User: What is the target, and where is the site?

Model: It is a DUF2844 domain-containing protein from Trinickia, possibly just one domain of it. The site spans strands, loops and a helical stretch. Every structure and binding effect here is computed from modelled interfaces, not measured.

User: The target sequence is: MRITRIAACAATVAFCFTSTAYAALGGSPSTPANLHPTASASVATQAGSGYSVNVTTFSDGLVVREYVANGAVFGVSWSGPSMPDLTVLFGSYYAPLQQGASDYRKANGGLSMVIVNQAGLVAQVGGRAGAFSGHAYLPNALPSGVAASAIQ

The starting 69-residue minibinder is: SEEERRKLLEKYRKESIKLLEEVLEEEKARKNKDEKEIKIIEENIEALKKGPGAEAIESLYMKIKFVLG

Co-folded model of the target and the binder:
Amino acid sequence: MRITRIAACAATVAFCFTSTAYAALGGSPSTPANLHPTASASVATQAGSGYSVNVTTFSDGLVVREYVANGAVFGVSWSGPSMPDLTVLFGSYYAPLQQGASDYRKANGGLSMVIVNQAGLVAQVGGRAGAFSGHAYLPNALPSGVAASAIQ
Amino acid sequence: SEEERRKLLEKYRKESIKLLEEVLEEEKARKNKDEKEIKIIEENIEALKKGPGAEAIESLYMKIKFVLG
């Protein structure tokens, strides 16, 4: 009976880890398989001034960058022949992203580019068949001395 | 299943073409139409009609739905 209770606690801990892995922007870096399940991935870490960059390269040519400081992703970018799952990459910021995209299209028309600037989220989503790209950041989470232009 | 995915991708392709053709007519009718945007929309339609790979269909469909809401 004692061992069963310990196992239940361990299962609870595993569940917590899984939840954390799915909230990239504003949280922990994403899991590549959740981000783009149709291709294999290679992950590398690059150093920046006061942050690190988690660079995930997928076998189809998609590249996703997650800019990390203080254990949290404060910026993201992607480019390639496919798109990452934006619901995974944006997490709780997906709703304001979608609202901002709707507002942008209503004001400007078109389909190839949307620009979002809502409290707490700045994003640009673009591209067309075979050439998708975009980036986003949290203005209030930028590390000291890091310009928004670093997220590319 | 493989058959369910194949049917879904065909649905995505057909719906994407329909939505893009609607957006194309909207752009052509705008007072301040953007010719570069029109060309891009036409190229997306042509790409879908040529039968692109599964990932291209899915990515373009997701972008269209994201933008259109």

Each mutant alters the running best binder, initially this one. Which way, if any, would Glu27Pro move predicted binding?

Model: Sharply downward. Glu27, in the binder's first helix, hydrogen-bonds to the backbone of target Gly110, while the mutant cannot be placed with confidence. Proline cannot make that side-chain bond and probably distorts the helix too. The starting design stays.

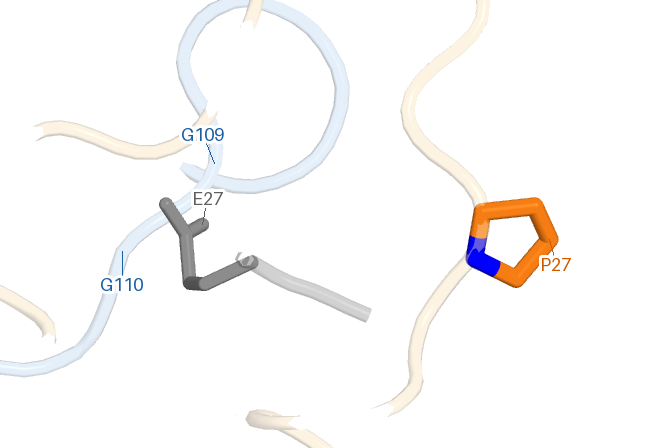
Glu27Pro laid onto the starting pose near target Gly109 and Gly110, with the old side chain gray, the new one orange and target residues blue. Here and below, any dashes link polar atoms that lie close in one sampled model; the text goes by what most predictions agree on, which may be fewer bonds.

User: Tell me whether Asn44Asp with Ala56Phe gains or loses predicted affinity.

Model: It gains greatly and becomes the running best. In the second helix, Asn44 hydrogen-bonds to the backbone of target Ala129, whereas Asp44 forms a salt bridge with target Arg128. In the third helix, Ala56 has no steady contact, but Phe56 reaches target Ala129. Charge pairing and added nonpolar contact are both plausible causes, and this mutant cannot separate them.

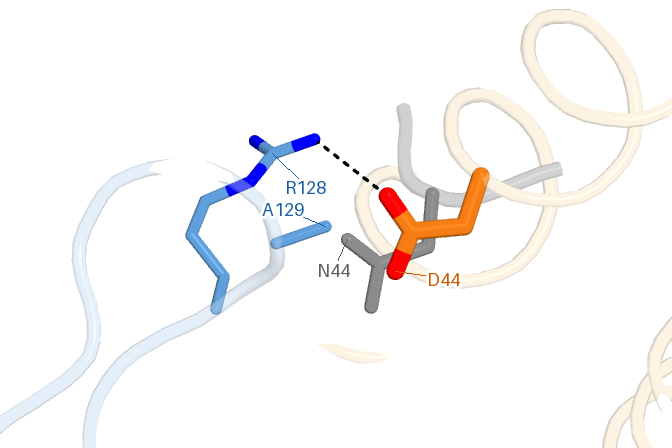
Asn44Asp with target Arg128 and Ala129.

User: Does Gly51Asn with Lys63Phe impair binding in the model?

Model: No, predicted binding improves, and both substitutions carry forward. Loop position 51 has no lasting target contact either way. Lys63, in the third helix, hydrogen-bonds to the backbone of target Leu111, Ser112 and Gly127. Phe63 instead lies against those residues, as well as target Met83, Gly126 and Phe132. A flat ring may suit this glycine-rich surface better than a buried charge, though the loop substitution could contribute.

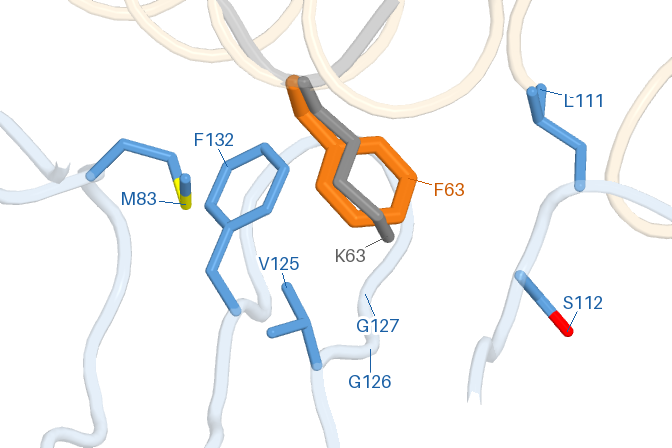
Lys63Phe among target Met83, Leu111, Ser112, Val125, Gly126, Gly127 and Phe132.

User: In what direction would Glu55His with Leu68Tyr move expected binding?

Model: Downward, so neither is kept. Both lie in the third helix. His55 replaces a like-charge encounter with target Asp60 by a hydrogen bond, but gives up Glu55's bond to target His36. Tyr68 retains Leu68's contact with target Arg105 but loses target Leu111. Binder Ser59 also separates from target Met83. These losses seem to outweigh the relieved repulsion.

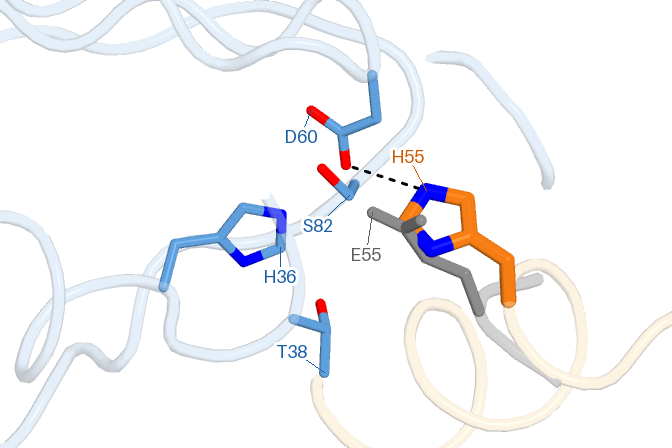
Glu55His near target His36, Thr38, Asp60 and Ser82.

User: Does the Glu10Asp mutant gain or lose computed affinity?

Model: Neither; it is about unchanged, and the running best stays. Neither acid at this first-helix position touches the target consistently, so shortening the side chain probably matters little.

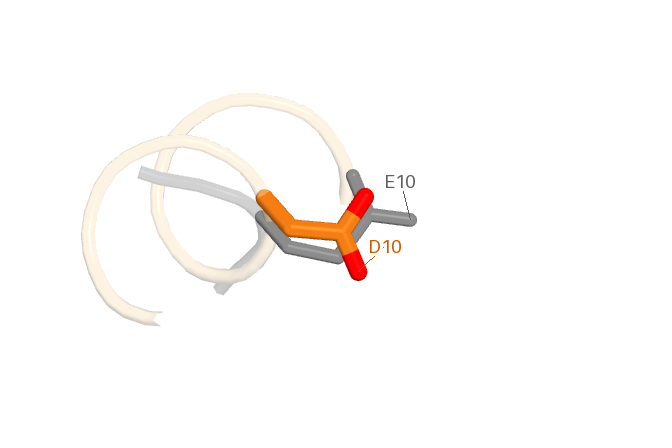
Glu10Asp, with no target residue close enough to draw.

User: Would Glu27Arg with Ile40Leu impair binding?

Model: Yes, predicted binding suffers badly, and the pair is dropped. Arg27 bonds to the backbone of target Gly109 rather than Gly110. Leu40, in the second helix, touches target Arg128 as Ile40 does. Binder Glu26 loses its salt bridge to target Arg105, and binder Arg30 its bond to target Asn108. The longer, oppositely charged arginine may unsettle this edge, but its effect is not isolated.

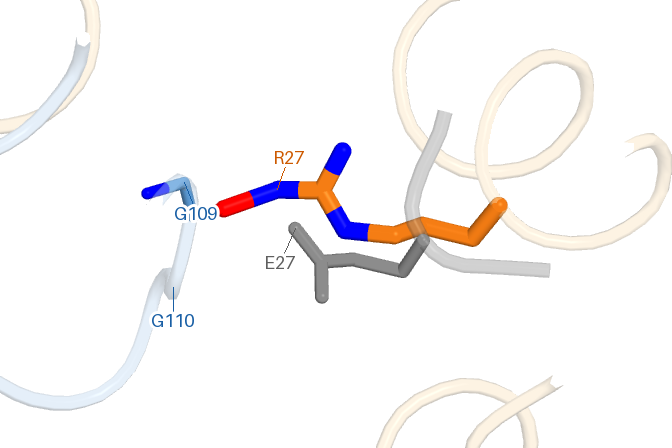
Glu27Arg beside target Gly109 and Gly110.

User: Where would Glu55Pro with Phe63Ile move predicted binding?

Model: Far downward, leaving the running best in place. Pro55 loses target His36 and Asp60 and merely grazes target Ser82. Ile63 keeps target Met83 and Phe132 but misses Leu111, Ser112, Gly126 and Gly127. Isoleucine seems too small to cover the ring's patch, and proline may also disturb the helix.

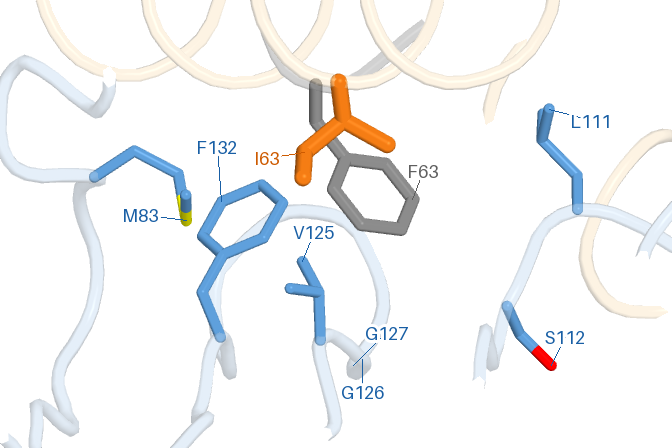
Phe63Ile among target Met83, Leu111, Ser112, Val125, Gly126, Gly127 and Phe132.

User: Tell me whether Asp44Val with Leu68Gln is expected to gain or lose affinity.

Model: It loses heavily and is discarded. Asp44 pairs with target Arg128 and bonds to the backbone of target Ala129, neither of which valine's side chain can do. Glutamine puts a polar group where Leu68 meets target Leu111 and Arg105. The model finds no reliable arrangement, so these explanations rest on the old contacts alone.

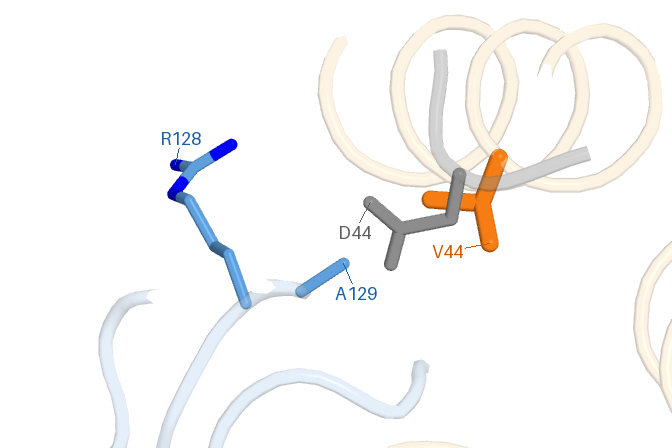
Asp44Val with target Arg128 and Ala129.

User: Does Glu37Ile with Val67Ile impair modelled binding?

Model: Yes, severely in the prediction, so the running best stands. Glu37, in the second helix, hydrogen-bonds to the backbone of target Leu111 and Ser112 and to the serine's side chain. Ile37 only brushes that serine. In the third helix, Ile67 keeps Val67's contact with target Leu111 and adds target Val114, while binder Phe63 loses target Leu111 and Ser112. The missing hydrogen bonds are the likelier cause, though crowding by Ile67 is possible.

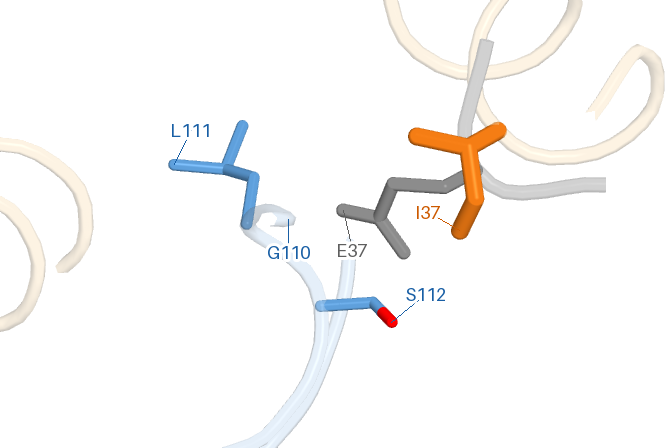
Glu37Ile beside target Gly110, Leu111 and Ser112.

User: In what direction would Glu37Ser with Asp44Val shift computed binding?

Model: Steeply downward, and neither is retained. No trustworthy bound structure emerges. Serine is probably too short to reproduce Glu37's bonds to target Leu111 and Ser112, and valine again removes the charge facing target Arg128. The second helix would thus lose two polar anchors at once.

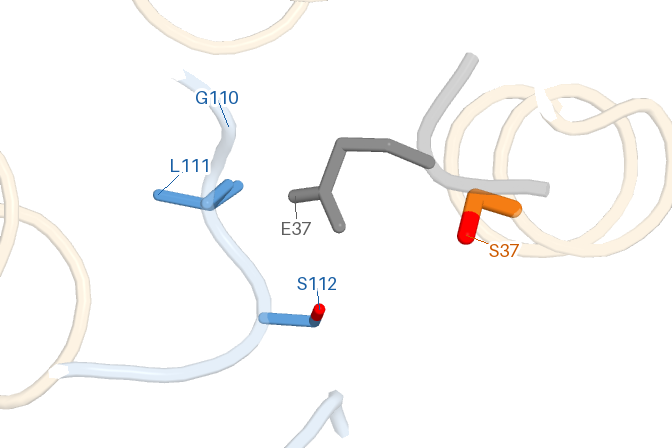
Glu37Ser near target Gly110, Leu111 and Ser112.

User: Does the Ile57Ala mutant gain or lose predicted affinity?

Model: It gains and becomes the running best. Neither residue at this third-helix position has a steady target contact. Elsewhere, binder Ile40 picks up target Ser112, binder Ile41 reaches target Leu111, and binder Glu55 no longer sits close to the like charge of target Asp60, although a few contacts disappear. The smaller side chain may let the helices settle differently, but direct contacts do not explain the gain.

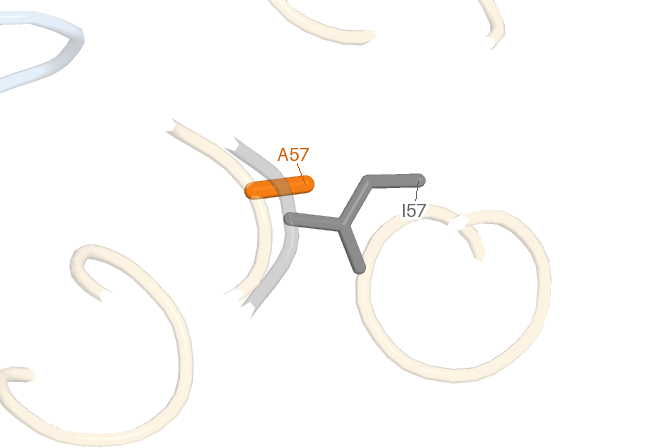
Ile57Ala, with no target residue near enough to show.

User: Is Leu19Lys with Ile40Leu predicted to impair binding?

Model: Yes, it is predicted to weaken, and the pair is left behind. Position 19, in the first helix, stays clear of the target. Leu40 keeps target Arg128 and adds a bond to it through its own backbone, but loses Ile40's contact with target Ser112. Binder Glu37 also stops packing against that serine. Isoleucine's branching may fit better, or Lys19 may unsettle the binder's fold.

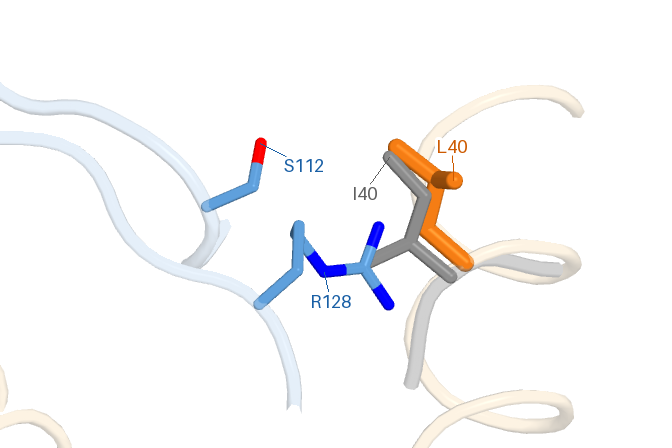
Ile40Leu with target Ser112 and Arg128.

User: Which way would Glu37Ser with Val67Glu move expected binding?

Model: A long way down, so the running best is unchanged. Of Glu37's hydrogen bonds, Ser37 keeps only the one to the backbone of target Leu111. Glu67 still touches target Leu111 but loses Val67's contact with target Val114. A thinner bond network and a charge beside nonpolar residues could each be costly.

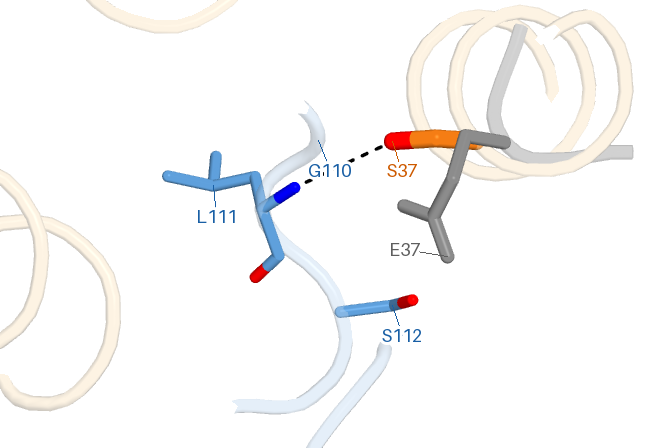
Glu37Ser beside target Gly110, Leu111 and Ser112.

User: Tell me whether Glu27Asn with Lys65Val gains or loses affinity in the model.

Model: Neither; predicted affinity is about level, and the pair is not adopted. Asn27 preserves the hydrogen bond to the backbone of target Gly110, suggesting that this position can manage without a negative charge. Lys65, in the third helix, hardly reaches target Gln98, so little is surrendered when Val65 makes no steady contact.

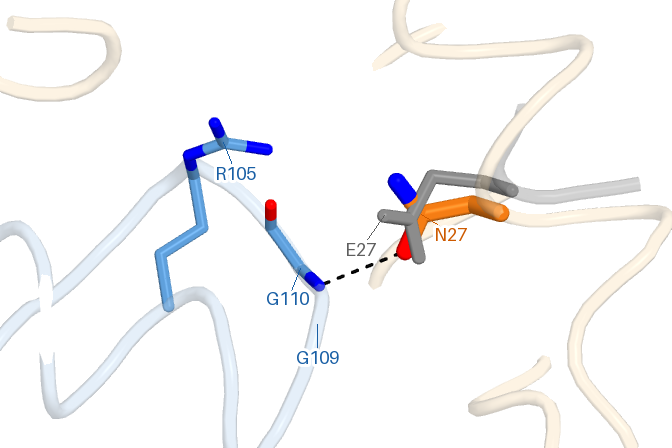
Glu27Asn near target Arg105, Gly109 and Gly110.

User: Does Arg5Lys with Glu27Ile impair computed binding?

Model: Yes, it is predicted to be weaker, and neither carries forward. In the first helix, Lys5 loses only Arg5's glancing contact with target Thr38. Ile27 still rests against target Gly110 but cannot make the hydrogen bond, and binder Ile41 leaves target Leu111. That bond is the likelier loss, since glutamate and asparagine keep it while the proline, arginine and isoleucine mutants show none.

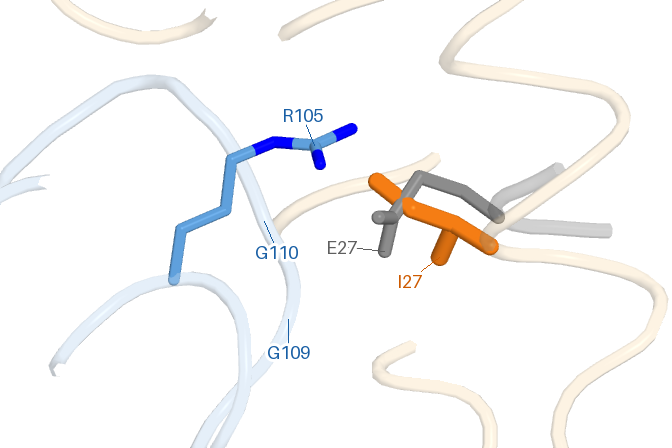
Glu27Ile near target Arg105, Gly109 and Gly110.

User: In what direction, if any, would Leu60Ala move predicted binding?

Model: Downward, so Leu60 stays. From the third helix it packs against target Arg128, Ala129 and Phe132, whereas alanine scarcely reaches the phenylalanine. Binder Asp44 regains its salt bridge with target Arg128, but apparently this cannot replace the lost nonpolar bulk.

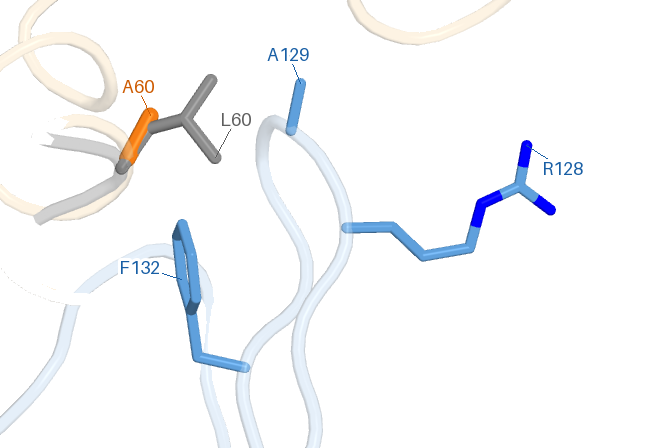
Leu60Ala with target Arg128, Ala129 and Phe132.

User: Does Phe56Lys with Phe63Ile gain or lose expected affinity?

Model: It loses a great deal and is set aside. Phe56 covers target Ala129 and Gly130, while Lys56 finds no stable partner. Ile63 again retains only target Met83 and Phe132 from the ring's broad footprint. Both Ile63 mutants fare poorly, which suggests the ring matters, although each carries another substitution.

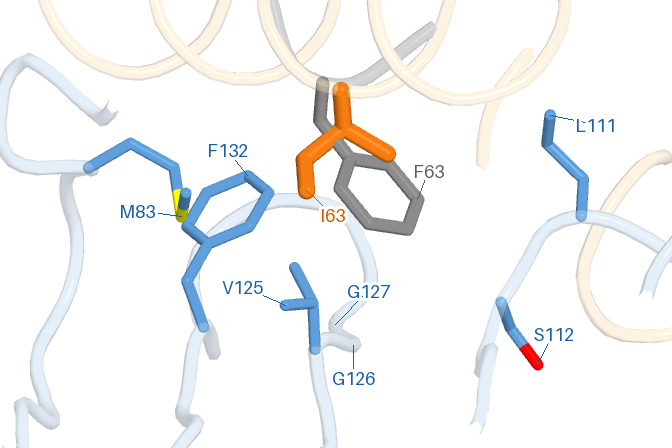
Phe63Ile amid target Met83, Leu111, Ser112, Val125, Gly126, Gly127 and Phe132.

User: Which design is best overall?

Model: The one carrying Asn44Asp, Gly51Asn, Ala56Phe, Ile57Ala and Lys63Phe. It is predicted to bind far better than the start, with a confidently modelled interface.

Its sequence is: SEEERRKLLEKYRKESIKLLEEVLEEEKARKNKDEKEIKIIEEDIEALKKNPGAEFAESLYMFIKFVLG

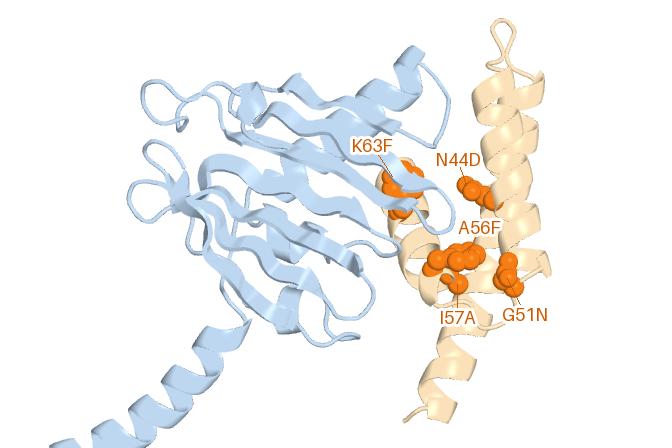
The final complex, with the target pale blue, the binder pale orange and side chains that differ from the start as orange spheres.

User: What does this target want from a binder?

Model: The predictions favor a largely nonpolar third helix. Binder Phe63 spreads over the target's Val125 to Gly127 strand, Phe56 covers target Ala129 and Gly130, and Leu60 adds bulk against target Phe132. Binder Val67 meets target Leu111 and Val114, and Leu68 meets target Arg105. Binder Phe66, never varied, nestles among target Tyr94, Leu97 and Val114. Away from the interface, alanine is favored over isoleucine at binder position 57.

Around that core, they favor polar anchors: binder Glu37 bonding to target Leu111 and Ser112, glutamate or asparagine at binder position 27 for target Gly110, and binder Asp44 beside target Arg128 and Ala129, with Ile40 packed nearby. The untested binder Glu26 and Glu43 pair with target Arg105 and Arg128, respectively.

They disfavor prolines in these helices, shrinking binder positions 60 or 63, polar residues at 56, 67 or 68, and stripping hydrogen bonds from 27, 37 or 44. Most of that evidence comes from paired substitutions, so each position's share remains uncertain.